Target sequence, the copper-sensing transcriptional repressor CsoR: MIGDQDSMAAVLNRLRRAQGQLAGVISMIEQGRDCKDVVTQLAAVSRALDRAGFKIVATGLRECALGATADGAPPLTEAELEKLFLALA

Starting sequence of the 92-residue minibinder: SEEELREAIEGTRRARSYIREGRLDDALEEIIGIMKTLIEIAAGSHPNIAWLISRGAKTLKKDPTEELMIKLVALLRKVSIFMIEEIREAAS

The two are predicted to dock like this:
Amino acid sequence: MIGDQDSMAAVLNRLRRAQGQLAGVISMIEQGRDCKDVVTQLAAVSRALDRAGFKIVATGLRECALGATADGAPPLTEAELEKLFLALA
Amino acid sequence: SEEELREAIEGTRRARSYIREGRLDDALEEIIGIMKTLIEIAAGSHPNIAWLISRGAKTLKKDPTEELMIKLVALLRKVSIFMIEEIREAAS
């Protein structure tokens, strides 16, 4: 799924949105905005990153089952995939 | 369903409380129950996620440490939120 153009586009769109939100958080801090507003927006960034992570891991499992990746790299083993899944905790 | 996912999130709060109270057997039972629920919900639409949760359950049963339980509670909460978001996106 990371090697699938639709899945890759979805991950990139989520990451780009999170990138913009993070830039917004940085700007808020530079402007001295209220702590509540900054933390609220930062929490939204964290959630966007989590969603992207789960999409990447789900794609990696499918590529492991199919035996190929988009960039020709070896697929993740089941143990490596489990370790990455747990890292998203 | 979304309601079941919200109940799973509430279950993660109970499991965290059990861990803090040192009631690791109760925490383990709660975590396994949450895993079964999430596997059932994810099996159709996110079979990769269902498989990963099932593998984590096997690891937990072999080595039910407090450290692993804390990690899985956090992870299962995030998965529940992720799946709620996926349901809402599919409905739009």

The site on CsoR was mostly helical. Its hydrophobic center included Phe54, Ala58, Leu61, Leu81, Phe85 and Leu86, flanked by a basic patch (Arg14, Arg47, Arg51 and Lys55) and an acidic one (Glu78 and Glu82). The starting binder covered this surface with helices 3 and 4. All structures and outcomes described here were computed, and none was measured. Mutations always refer to the binder.

## Variant 1: L75A/F82L

With L75A/F82L, predicted affinity fell sharply from that of the starting design, which was retained. On binder helix 4, Leu75 had nestled among target Phe54, Phe85, Leu86, Leu88 and Ala89, while Phe82 had rested against target Arg51, Phe54 and Lys55. The variant could not be placed reliably on CsoR. Shrinking both side chains probably removed too much hydrophobic surface, although their separate shares were unresolved.

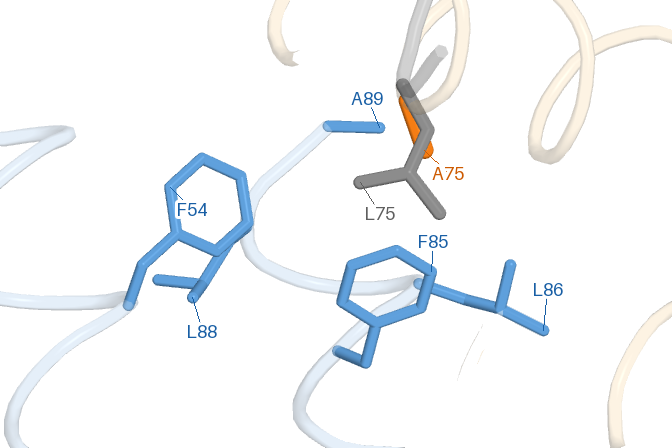
L75A is shown with the old side chain in gray, the new one in orange, and target Phe54, Phe85, Leu86, Leu88 and Ala89 in blue. The close-ups each come from a single predicted structure, whose polar contacts are dashed; the description keeps to bonds found in a majority of the models.

## Variant 2: N48M

N48M was predicted to boost binding and was carried forward. On binder helix 3, Asn48 had touched target Ala58 and Leu61, hydrogen bonding to the Ala58 backbone. Methionine gave up that bond but kept both neighbors and also reached target Arg62. A longer nonpolar side chain apparently suited this surface, even though binder Leu52 parted from target Leu81 and binder Arg55 lost its salt bridge to target Glu78.

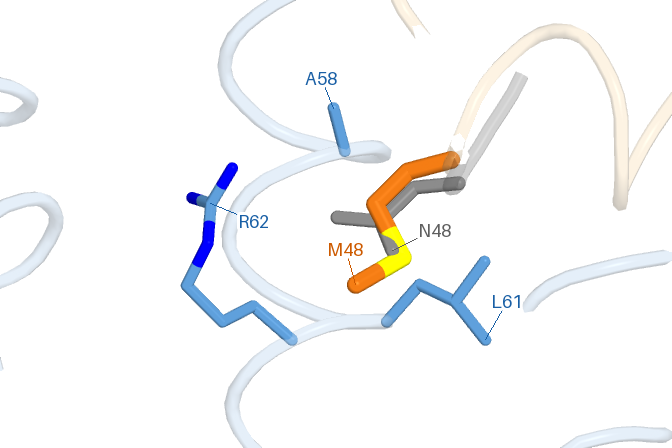
N48M is shown beside target Ala58, Leu61 and Arg62.

## Variant 3: I53T

The I53T variant was inferior by the score to the best design so far and was set aside. Ile53, on binder helix 3, had leaned on target Phe85, which threonine only grazed. The smaller, more polar residue probably covered the ring less well, and the returning salt bridge between binder Arg55 and target Glu78 did not compensate.

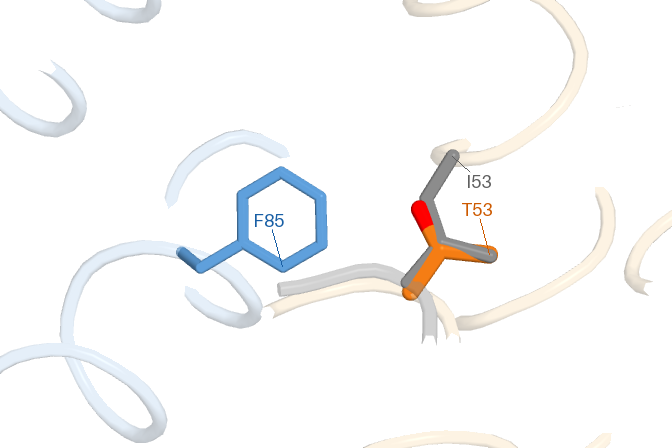
I53T is shown next to target Phe85.

## Variant 4: E86K

E86K was predicted to diminish binding and was not kept. Glu86, on binder helix 4, had formed salt bridges with target Arg51 and Lys55. Lysine instead brought a positive charge near target Arg14 and Arg51, and binder Glu89 lost its bridge to that same Arg14. Replacing attraction with repulsion was the likely cost.

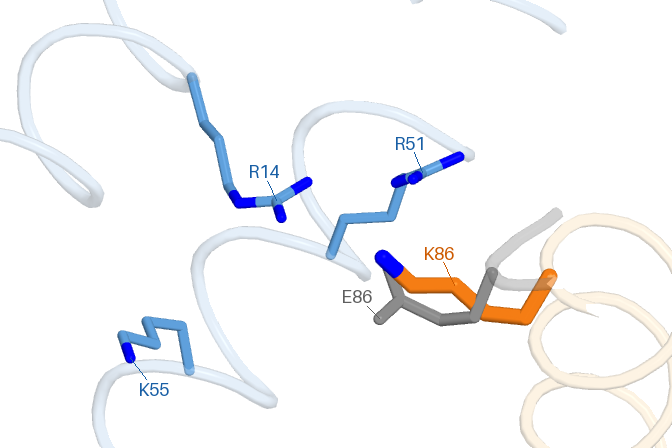
E86K is shown with target Arg14, Arg51 and Lys55.

## Variant 5: L75I/E86W

The L75I/E86W variant was much less likely to bind, by the model, and was discarded. Binder Ile75 kept most of leucine's partners but missed target Leu86. Binder Trp86 found no stable contact to replace the salt bridges with target Arg51 and Lys55. Other charge pairs were gained or lost nearby. Either the altered branching or the missing charge could have contributed.

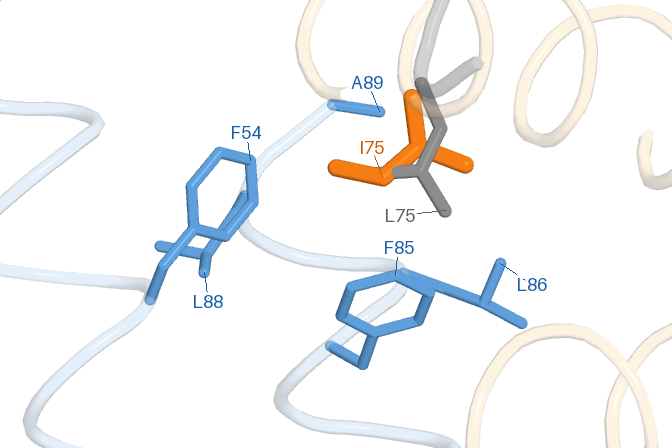
L75I is shown among target Phe54, Phe85, Leu86, Leu88 and Ala89.

## Variant 6: K78R

K78R was predicted to be very harmful, so lysine stayed. Like Lys78 on binder helix 4, arginine formed a salt bridge with target Asp50 and hydrogen bonds to the backbone of target Leu88 and Ala89. However, it no longer fitted closely against target Asp50 and Phe54. Lysine's shape may therefore have mattered alongside its charge, though the contacts only partly explained so large a drop.

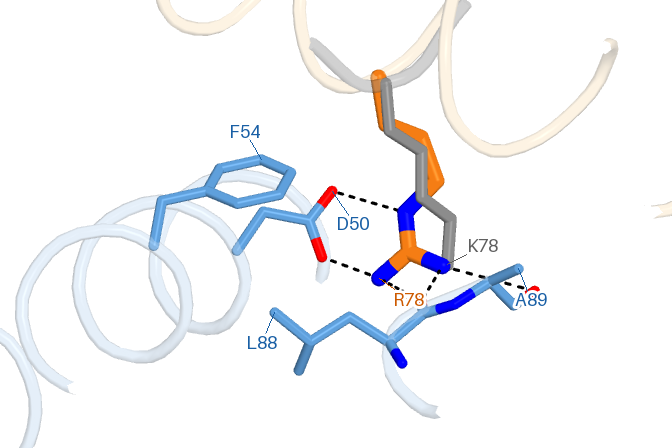
K78R is shown with target Asp50, Phe54, Leu88 and Ala89.

## Variant 7: W51A/K78F

W51A/K78F made predicted affinity fall steeply, and neither mutation was kept. Binder Trp51, on helix 3, had lain against target Leu61 and Glu78, while binder Lys78 had tied target Asp50 to the end of the target chain. No dependable arrangement of the complex emerged. Alanine offers little surface and phenylalanine cannot make lysine's polar bonds, so both were plausible causes.

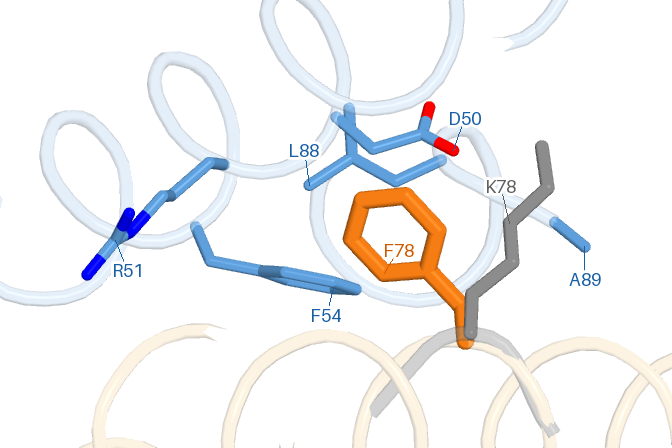
K78F is shown with the variant overlaid on the earlier design's pose, near target Asp50, Arg51, Phe54, Leu88 and Ala89.

## Variant 8: W51L/A74I

The W51L/A74I variant was superior by the score, and both mutations joined N48M in the best design so far. Binder Leu51 kept tryptophan's contact with target Leu61 but released target Glu78. On binder helix 4, Ile74 settled against target Ala89, which alanine had scarcely reached. Binder Leu52 also gained target Val57 and Leu81 as neighbors. Closer nonpolar packing may explain the gain, but neither mutation was tested alone.

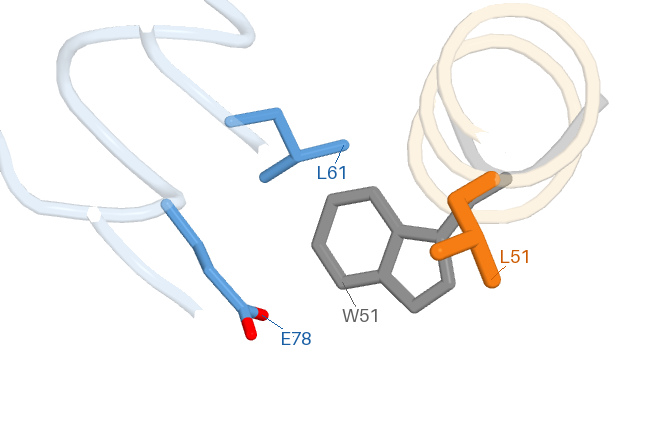
W51L is shown beside target Leu61 and Glu78.

## Variant 9: I34V/E40R

I34V/E40R left predicted affinity about the same and was not adopted. Both positions lay on binder helix 2 and made no lasting contact with CsoR before or after mutation. This probably explained why a shorter side chain and a charge reversal were tolerated together.

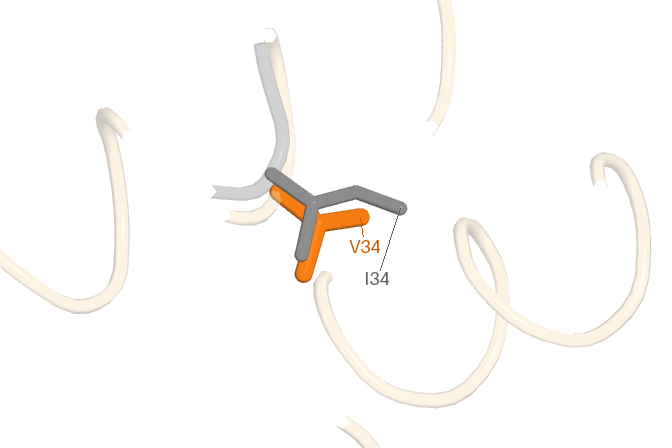
I34V is shown with no target residue close enough to be drawn.

## Variant 10: L75F

L75F was predicted to diminish binding greatly and was rejected. Phenylalanine still met target Phe54, Phe85, Leu88 and Ala89, but it lost Leu86 and the binder shifted. Binder Met48, Leu51 and Ile53 separated from target Ala58, Leu61 and Phe85, respectively. The ring seemed too bulky for this space. With the alanine and isoleucine double mutants, the result suggested a close fit to leucine's shape.

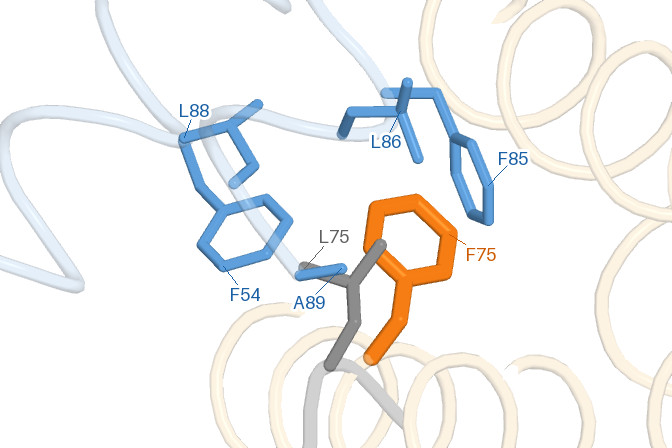
L75F is shown among target Phe54, Phe85, Leu86, Leu88 and Ala89.

## Variant 11: E40R

E40R alone was predicted to be harmless but brought no gain, so glutamate remained. Neither residue engaged CsoR consistently from binder helix 2. Charge appeared to matter little here, in contrast to binder position 86, which faced the target's basic patch.

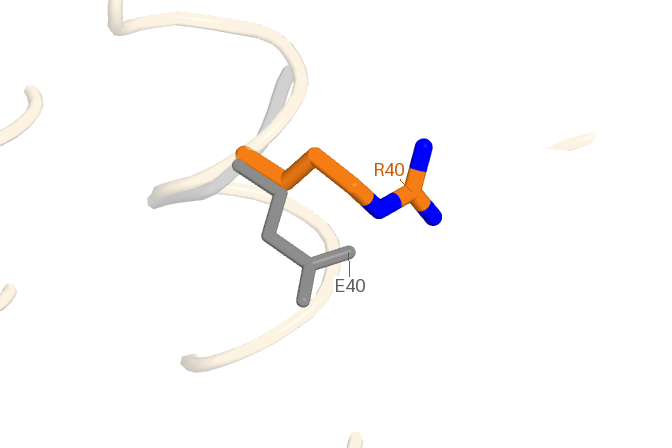
E40R is shown without target residues, as none lies near enough.

## Variant 12: L52Y

After L52Y, predicted affinity fell markedly, and the mutation was dropped. Leu52, on binder helix 3, had sat among target Val57, Leu61, Leu81 and Phe85. Tyrosine kept all but Leu61, a partner that binder Met48 and Leu51 also lost. The larger ring and its polar hydroxyl probably disturbed packing along this stretch of the helix.

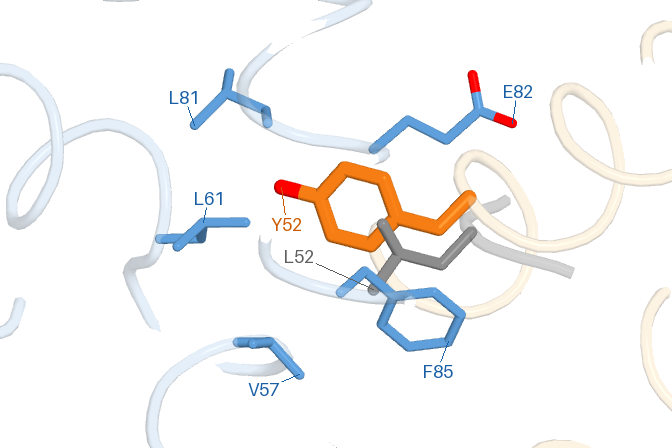
L52Y is shown with target Val57, Leu61, Leu81, Glu82 and Phe85.

## Variant 13: L51Y/R55K

The L51Y/R55K variant was about as likely to bind, by the model, as the best design so far, which stayed in place. Binder Tyr51 retained target Leu61 and added packing and a hydrogen bond with target Glu78. On the same helix, Arg55 had formed salt bridges with target Glu78 and Glu82, whereas lysine merely touched Glu82. Binder Thr59 also lost its hydrogen bond to target Glu82. Gains and losses may have canceled.

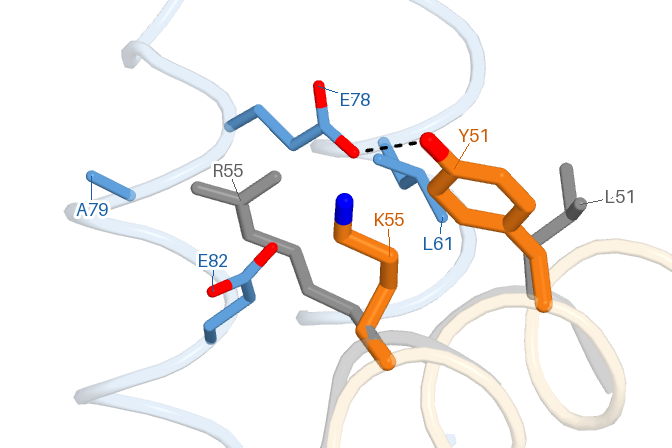
L51Y/R55K is shown with target Leu61, Glu78, Ala79 and Glu82.

## Variant 14: I53W

I53W gave a design that was far inferior by the score and went no further. Tryptophan contacted target Phe85 as isoleucine had, but its neighbors rearranged. Despite new contacts elsewhere, binder Met48, Leu51 and Leu52 lost target Ala58, Leu61 and Val57, respectively. Together with I53T, this pointed to a preference for a medium-sized hydrophobic residue.

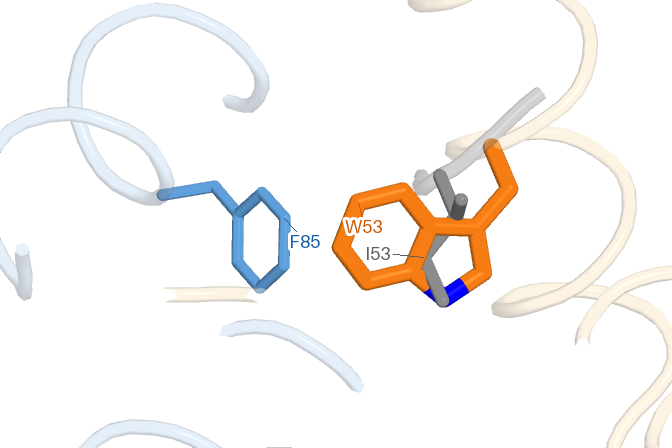
I53W is shown next to target Phe85.

## Variant 15: T59N

With T59N, predicted affinity was essentially unchanged, and threonine was retained. From binder helix 3, asparagine hydrogen bonded to target Glu82 just as threonine had. Either small polar side chain seemed able to fill this role, although binder Leu52 lost touch with target Leu81.

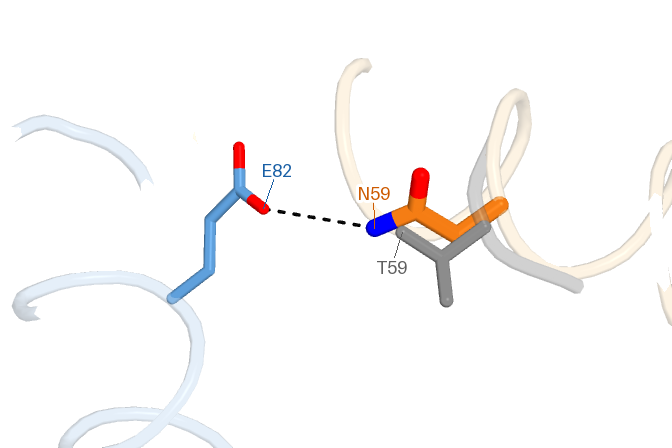
T59N is shown beside target Glu82.

## Variant 16: I74M/E85Y

I74M/E85Y was predicted to be harmful and was not carried forward. On binder helix 4, Met74 preserved the contact with target Ala89. Tyr85, further along that helix, replaced a salt bridge to target Arg47 with a hydrogen bond and lay against target Arg47 and Arg51. Losing a negative charge beside these arginines was a plausible cause, but an effect of methionine could not be excluded.

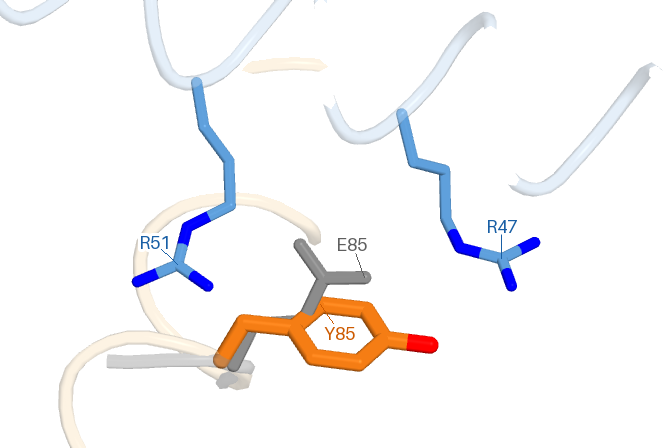
E85Y is shown with target Arg47 and Arg51.

## Variant 17: G56V

With G56V, predicted affinity rose, making this the best design so far. Gly56, on binder helix 3, had only brushed target Glu82. Valine pressed against target Glu82, Phe85 and Leu86 while the other contacts held. It probably filled vacant space at the edge of the hydrophobic center, and replacing a flexible glycine may also have steadied the helix.

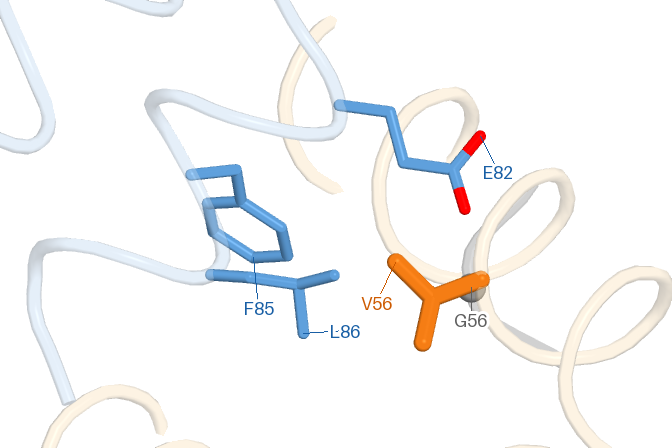
G56V is shown with target Glu82, Phe85 and Leu86.

## Variant 18: V79I

V79I was predicted to be neutral and was not adopted. On binder helix 4, isoleucine contacted target Phe54 and Phe85, as valine had, and binder Ile49 newly reached target Phe54. There appeared to be room for the extra carbon but little benefit from it.

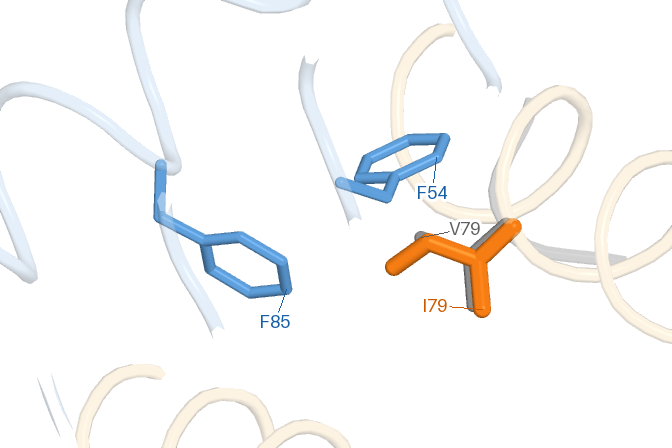
V79I is shown beside target Phe54 and Phe85.

## The final design and the preferences of the site

The best design overall was variant 17, which carried N48M/W51L/G56V/A74I. It was far superior to the start by the score, and its interface was predicted with confidence.

Final sequence: SEEELREAIEGTRRARSYIREGRLDDALEEIIGIMKTLIEIAAGSHPMIALLISRVAKTLKKDPTEELMIKLVILLRKVSIFMIEEIREAAS

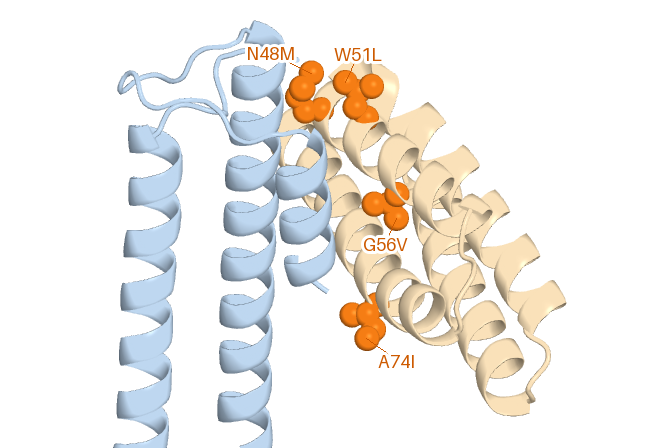
The whole final complex is shown with the target in pale blue, the binder in pale orange, and side chains that differ from the start as orange spheres.

Over the hydrophobic center of CsoR, the predictions favored medium-sized aliphatic side chains: binder Leu52, Ile53 and Leu75, with valine or isoleucine at position 79, all meeting target Phe85. They also favored extending this nonpolar surface with binder Met48 near target Leu61, binder Val56 near target Phe85 and Leu86, and binder Leu51 and Ile74 as a pair. Binder Phe82 remained against target Arg51 and Phe54, though its contribution was never isolated.

Around the center, the favored designs matched the target's charges. Binder Glu85, Glu86 and Glu89 faced the basic patch, and binder Lys78 held target Asp50 and the target's terminal backbone. Binder Arg55 and a small hydrogen-bonding residue at position 59 served the acidic patch, with Lys55 tolerated alongside Tyr51.

The predictions argued against the aromatic residues tried at binder positions 52, 53 and 75, threonine at 53, arginine at 78 and a positive charge at 86. Added bulk was favored where it seemed to fill a gap while leaving the neighboring packing intact.